A lysine on one of the target's helices sat at the heart of the site, flanked by a phenylalanine and an asparagine. The target was an Lrp/AsnC family transcriptional regulator from Rhizobiaceae, and the binder was a nanobody. All structures and effects on binding were computed, and none was tested by experiment.

Target: MICVFVQLQCRPGTAYDVADRLYEREICSELYSTSGEFDLMAKIYMPEGTDVGHFINNKVLDIDGIVRSLTTMTFKAF

Starting nanobody: QVQLVESGGGLVQVGGSLRLSCVVSGSIDDDYFIGWYRQAPGKRREMVADIFGEDFTIYAGSVKGRFTISRDNAKKTSYLQMNNVKPEDTGVYYCRLDTSDSYWGQGTQVTVSS

A model of the two together, with the target as the first chain:
């Protein structure tokens, strides 16, 4: 499994519904509401060999309510 | 060249069952996601179910427990078993395959009637 961090900005009033829809997919190891420009921070896992851009675009960003996202790739866990 | 052909769509009564198939033609050497998306009239296209390899599956919450995705790698076919269907399951169902590239089928209509 590989892991990435995704921050989601949601339309006003939709963040917790977005979080519920994302949580139901069972691809998050951690999911938080956050302050600042983004509403949610997710630690998302996927199989080795997965195209990260297509995975996020197709398995996360289809959820209604998401305005924009920022994906942070990881290289090494300590 | 990779092509996806869906079949199995049609009319089904509320509470009924239907099985969709997606056959992949062409050569793909890498592991891939193959799955199903749907679009109802006037709505956004949404993910329904997806599978990578033999057993990494993702389901939309709205279909979890009712739909089952599977694949037969020898036949290069993905199946979506739709059970206990509801009116909100009506739409065009598209097969999608993701590697380093993305491929779509032409879609198959599913209509749930009472």
């Amino acid at each position: 499994m590989i892991c990435v961090f995704v921050q989601l900005q949601c339309r006003p009033g939709t963040a917790y519904d977005v979080a519920d829809r994302l949580y139901e997919r069972e691809i998050c190891s951690e999911l938080y509401s956050t302050s600042g420009e983004f509403d949610l921070m997710a630690k998302i896992y996927m199989p080795e060999g997965t195209d990260v851009g297509h995975f996020i675009n197709n398995k996360v960003l289809d959820i209604d309510g998401i305005v924009r996202s920022l994906t942070t790739m990881t290289f090494k866990a300590f | 060249q990779v092509q996806l052909v869906e079949s199995g769509g049609g009319l089904v009564q509320v509470g009924g069952s239907l099985r969709l198939s997606c056959v992949v033609s062409g050569s793909i050497d890498d592991d891939y996601f193959i799955g199903w998306y749907r679009q109802a009239p006037g709505k956004r296209r949404e993910m329904v179910a997806d599978i990578f390899g033999e057993d990494f599956t993702i389901y939309a919450g709205s279909v979890k427990g009712r739909f089952t995705i599977s694949r037969d790698n020898a036949k290069k076919t993905s199946y979506l078993q739709m059970n206990n269907v509801k009116p909100e399951d009506t739409g065009v169902y598209y097969c999608r395959l993701d590697t380093s590239d993305s491929y779509w089928g032409q879609g198959t209509q599913v209509t749930v009637s009472s």

Numbering ran sequentially along each chain, without an antibody scheme. The lysine, target K59, formed salt bridges with binder D50 and D98. Each mutant was compared with its parent, the best design so far.

I58F changed a CDR2 isoleucine that lay against target R25, I27, F55 and K59. Predicted affinity fell sharply. The phenylalanine kept only I27 and F55, and framework hydrogen bonds to the target backbone disappeared, suggesting that the ring was too bulky.

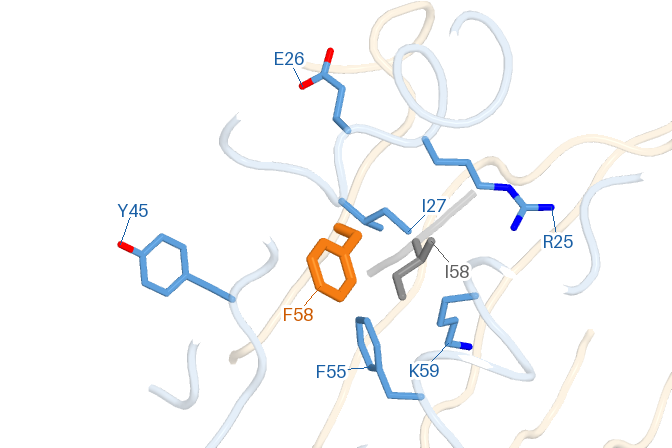
I58F near target R25, I27, F55 and K59, with the old side chain gray, the new one orange and target residues blue. These views use one predicted model apiece and draw its polar contacts as dashes; the text counts only contacts that most of the models share.

F33Y added a hydroxyl to a CDR1 ring resting on target P47, F55 and K59. The mutant scored above the starting design and became the parent. Tyrosine kept F55 and K59 but traded P47 for a hydrogen bond to target T50, while binder S102 gained one to target H54. The hydroxyl probably anchored a ring that already fitted well.

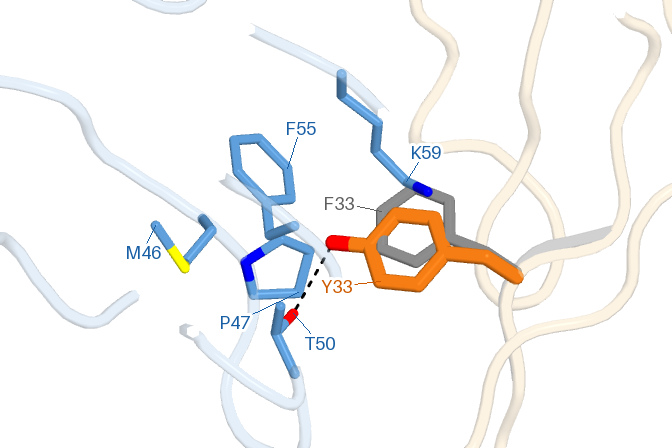
F33Y near target P47, T50, F55 and K59.

S102H replaced the CDR3 serine now bonded to target H54. The modelled interface deteriorated badly. Histidine only grazed target N58, binder Y37 lost its hold on that residue, and binder R44 swapped its salt bridge from target D64 to D17. The larger side chain may have unsettled the framework's fit.

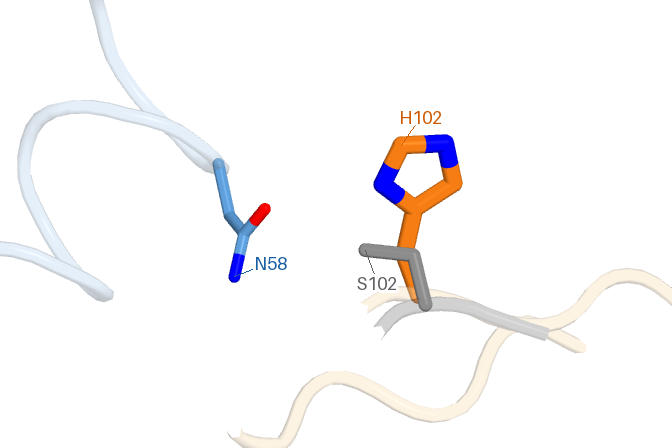
S102H near target N58, with the old binder laid onto the new pose.

F56M altered a CDR2 phenylalanine that covered target M1 and P47. By the model, this mutant was far less likely to bind. It could not be placed reliably on the target, perhaps because a flexible chain lacked the ring's broad packing surface.

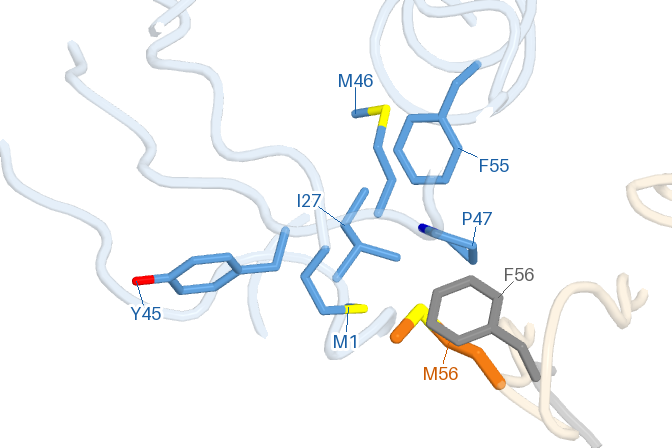
F56M near target M1, Y45 and P47.

D50S removed the CDR2 carboxylate paired with target K59. The mutant scored far below the parent and had no dependable binding orientation. A short, neutral serine presumably could not balance the lysine's charge.

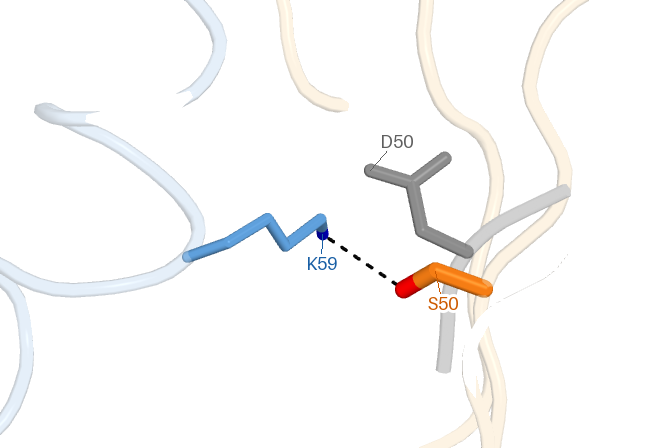
D50S beside target K59.

Y33Q exchanged the tyrosine on target T50, F55 and K59 for glutamine. Predicted affinity dropped steeply. The nanobody shifted, leaving glutamine only loosely in touch with those residues and their neighbours. Hydrogen-bonding ability without a ring was apparently insufficient.

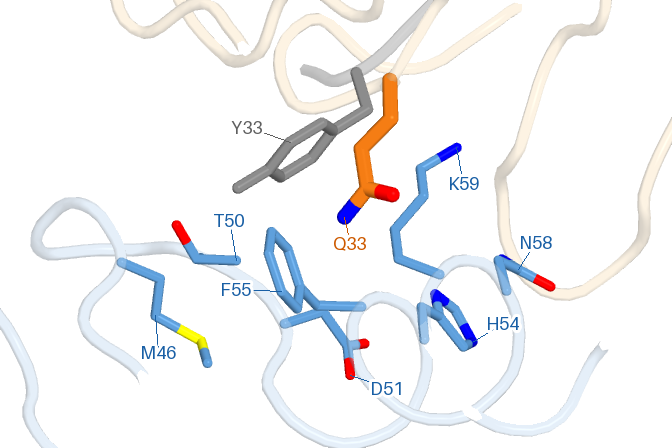
Y33Q near target T50, H54, F55 and K59.

F52L changed another CDR2 ring lying on target P47. This mutant was expected to be a much weaker binder. Leucine merely brushed target T50, the nanobody moved, and binder Y33 and Y37 lost their hydrogen bonds. Aromatic rings stack well on proline, and this one may have held the surrounding contacts in register.

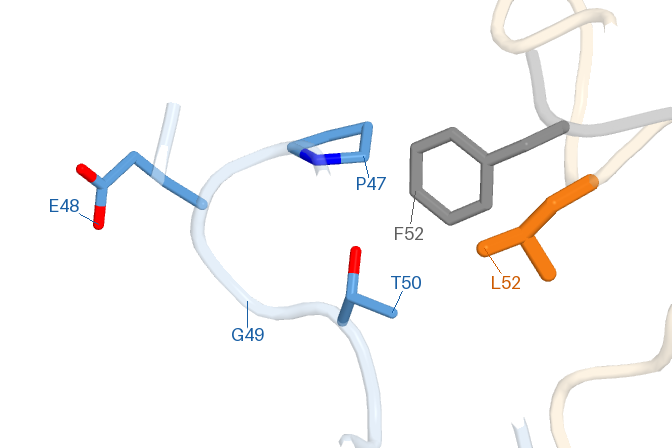
F52L near target P47 and T50.

Y33R put arginine in place of the tyrosine contacting target T50, F55 and K59. It scored far below the parent, and no convincing complex emerged. Loss of the aromatic ring was again a likely cause, possibly compounded by a positive charge beside the target lysine.

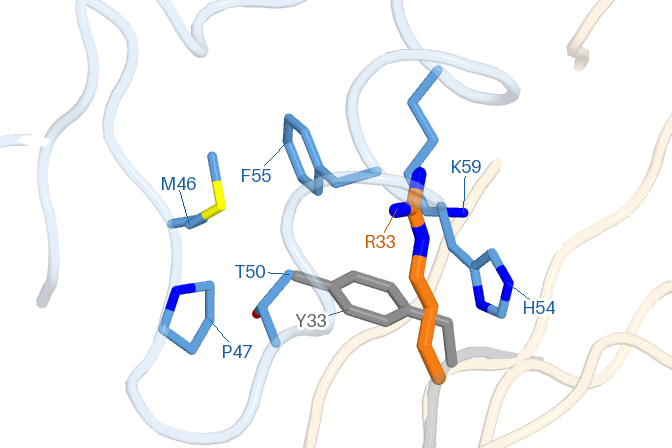
Y33R laid onto the parent's pose, near target T50, F55 and K59.

S102N substituted an amide for the hydroxyl bonded to target H54. Predicted affinity fell. Asparagine made only glancing contact with target N58, although binder D98 picked up H54 and binder R44 bonded to the backbone of target D62. The position seemed to suit a small residue, with asparagine less disruptive than histidine.

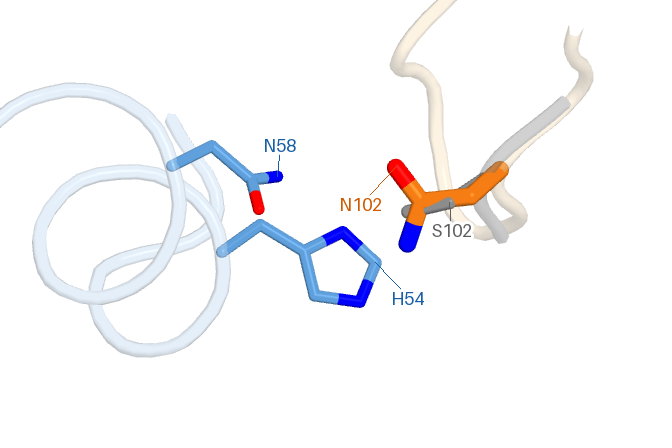
S102N near target H54 and N58.

Y59R changed a CDR2 tyrosine that scarcely reached target E24 and R25. The mutant was less likely to bind, by the model. Arginine was just as peripheral, so the contacts offered no explanation.

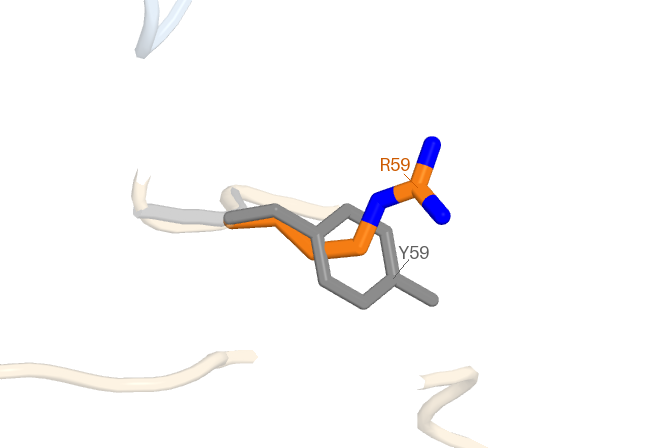
Y59R, with no target residue close enough to be drawn.

S100D introduced a charge at a CDR3 serine on the fringe of target D51 and H54. The modelled interface deteriorated. The new carboxylate sat close to that of D51, and binder S102 lost its bond to H54. Repulsion between the acids was the likely cause.

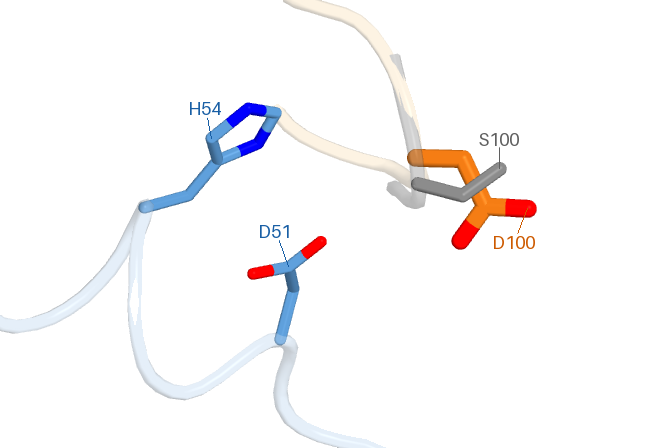
S100D near target D51 and H54.

D98G removed the CDR3 side chain that hydrogen-bonded to target N58 and paired with target K59. Predicted affinity plunged, and the nanobody's placement became uncertain. Glycine could supply neither interaction and may also have loosened the loop.

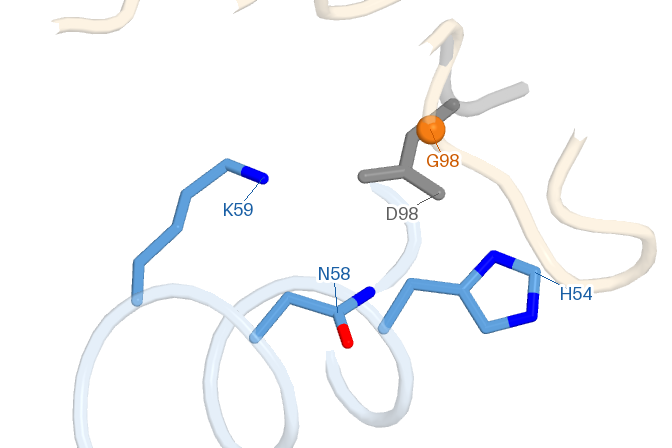
D98G laid onto the parent's pose, near target H54, N58 and K59.

F56I replaced the ring on target M1 and P47 with a branched aliphatic chain. A much weaker binder was expected. No reliable arrangement was found, suggesting that hydrophobicity alone did not satisfy this patch.

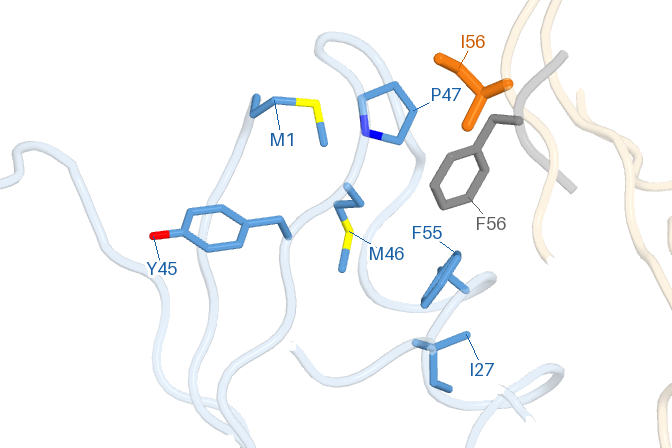
F56I near target M1, Y45 and P47.

D98R reversed the charge of the aspartate engaging target N58 and K59. The mutant scored far below the parent and gave no trustworthy complex. As with glycine, the missing carboxylate probably mattered, and arginine may also have repelled the lysine.

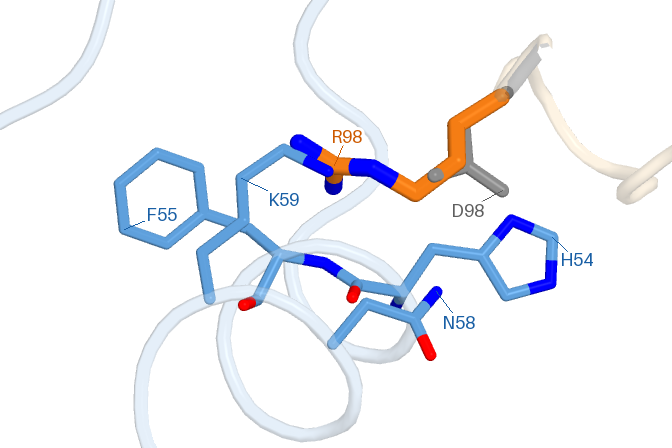
D98R laid onto the parent's pose, near target H54, N58 and K59.

F56L placed leucine where phenylalanine met target M1 and P47. The model made binding far less likely and left the orientation unresolved. Leucine thus joined methionine and isoleucine in pointing to a need for the ring's size or flatness.

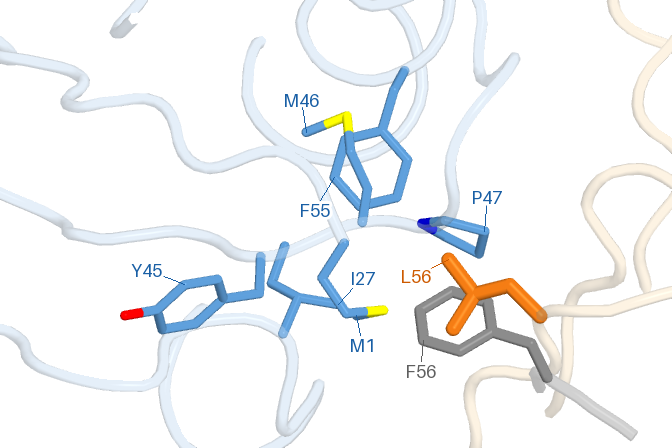
F56L near target M1, Y45 and P47.

D50W swapped the CDR2 partner of target K59 for tryptophan. Predicted affinity fell heavily, with no credible docking. Crowding was possible, but small serine had also fared badly, making the lost charge the simplest shared explanation.

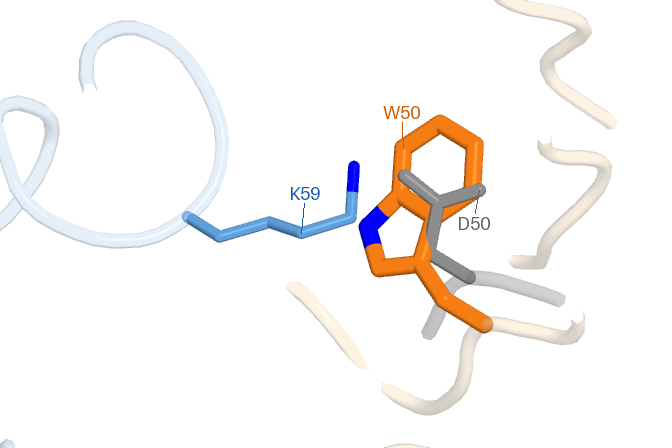
D50W beside target K59.

R96K shortened a CDR3 arginine that leaned on target N58 and hydrogen-bonded to it. The mutant scored below the parent. Lysine kept the bond, but neither it nor binder Y37 packed against N58, and binder S102 lost its bond to target H54. Binder R44 gained one to the backbone of target D62. Lysine may have given up packing while retaining a positive charge near target K59.

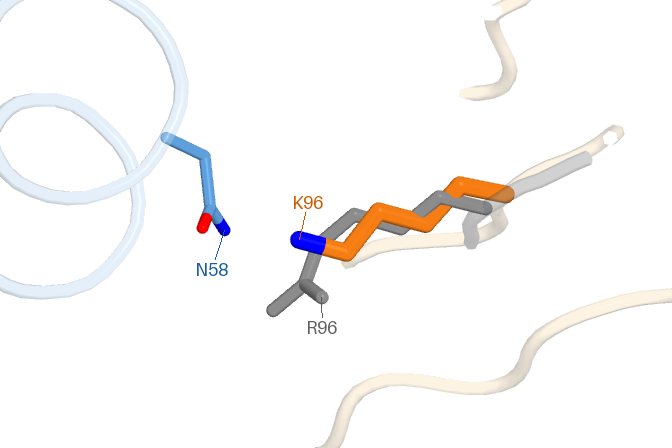
R96K beside target N58.

R96A cut the same arginine on target N58 back to a methyl group. Predicted affinity rose, and the change was kept. Alanine made no lasting target contact, and binder S102 lost its bond to target H54, but binder Y37 redirected its hydrogen bond from the backbone of N58 to target K59. Removing a long, positive side chain, which R96K had not done, plausibly gave K59 better surroundings.

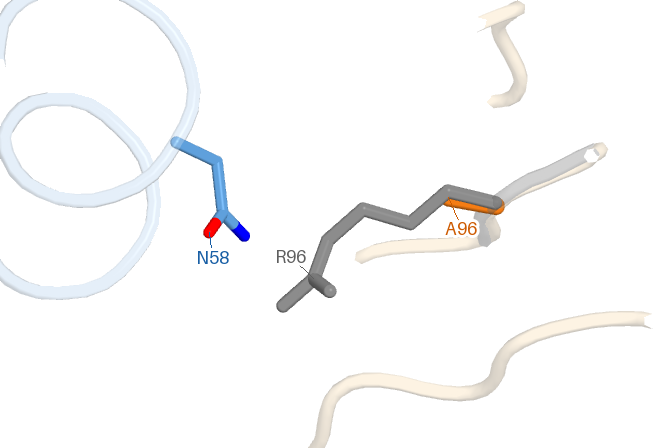
R96A beside target N58.

The best design overall was F33Y/R96A, which scored far above the starting nanobody and had a confidently predicted interface.

Final nanobody: QVQLVESGGGLVQVGGSLRLSCVVSGSIDDDYYIGWYRQAPGKRREMVADIFGEDFTIYAGSVKGRFTISRDNAKKTSYLQMNNVKPEDTGVYYCALDTSDSYWGQGTQVTVSS

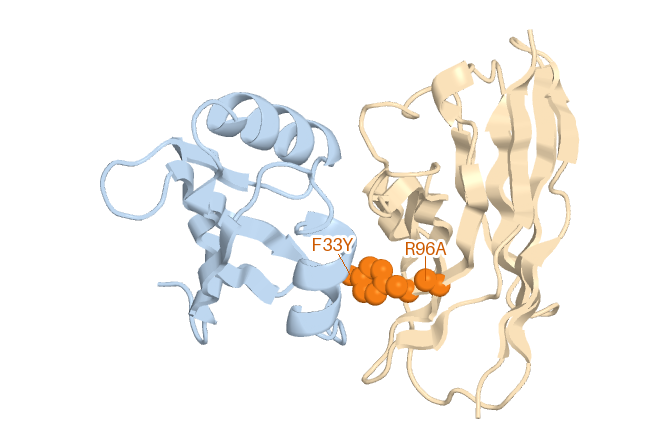
The whole final complex, with the target pale blue, the binder pale orange and the side chains of F33Y/R96A as orange spheres.

The predictions favored a binder built around target K59, with aspartates at binder positions 50 and 98, a hydrogen bond from Y37, and a small, neutral residue at 96. They also favored aromatic rings beside this charged core: tyrosine at 33 for target T50 and F55, and phenylalanines at 52 and 56 for the patch around target P47. Isoleucine at binder position 58, tyrosine at 59 and serines at 100 and 102 outscored the few alternatives tried. Binder R44, M47, K64 and T99 added contacts but were never varied. The changes to avoid, by the model, were removing either acid, replacing the rings with non-aromatic chains, adding bulk at binder position 58 or 102, and placing like charges near target K59 or D51.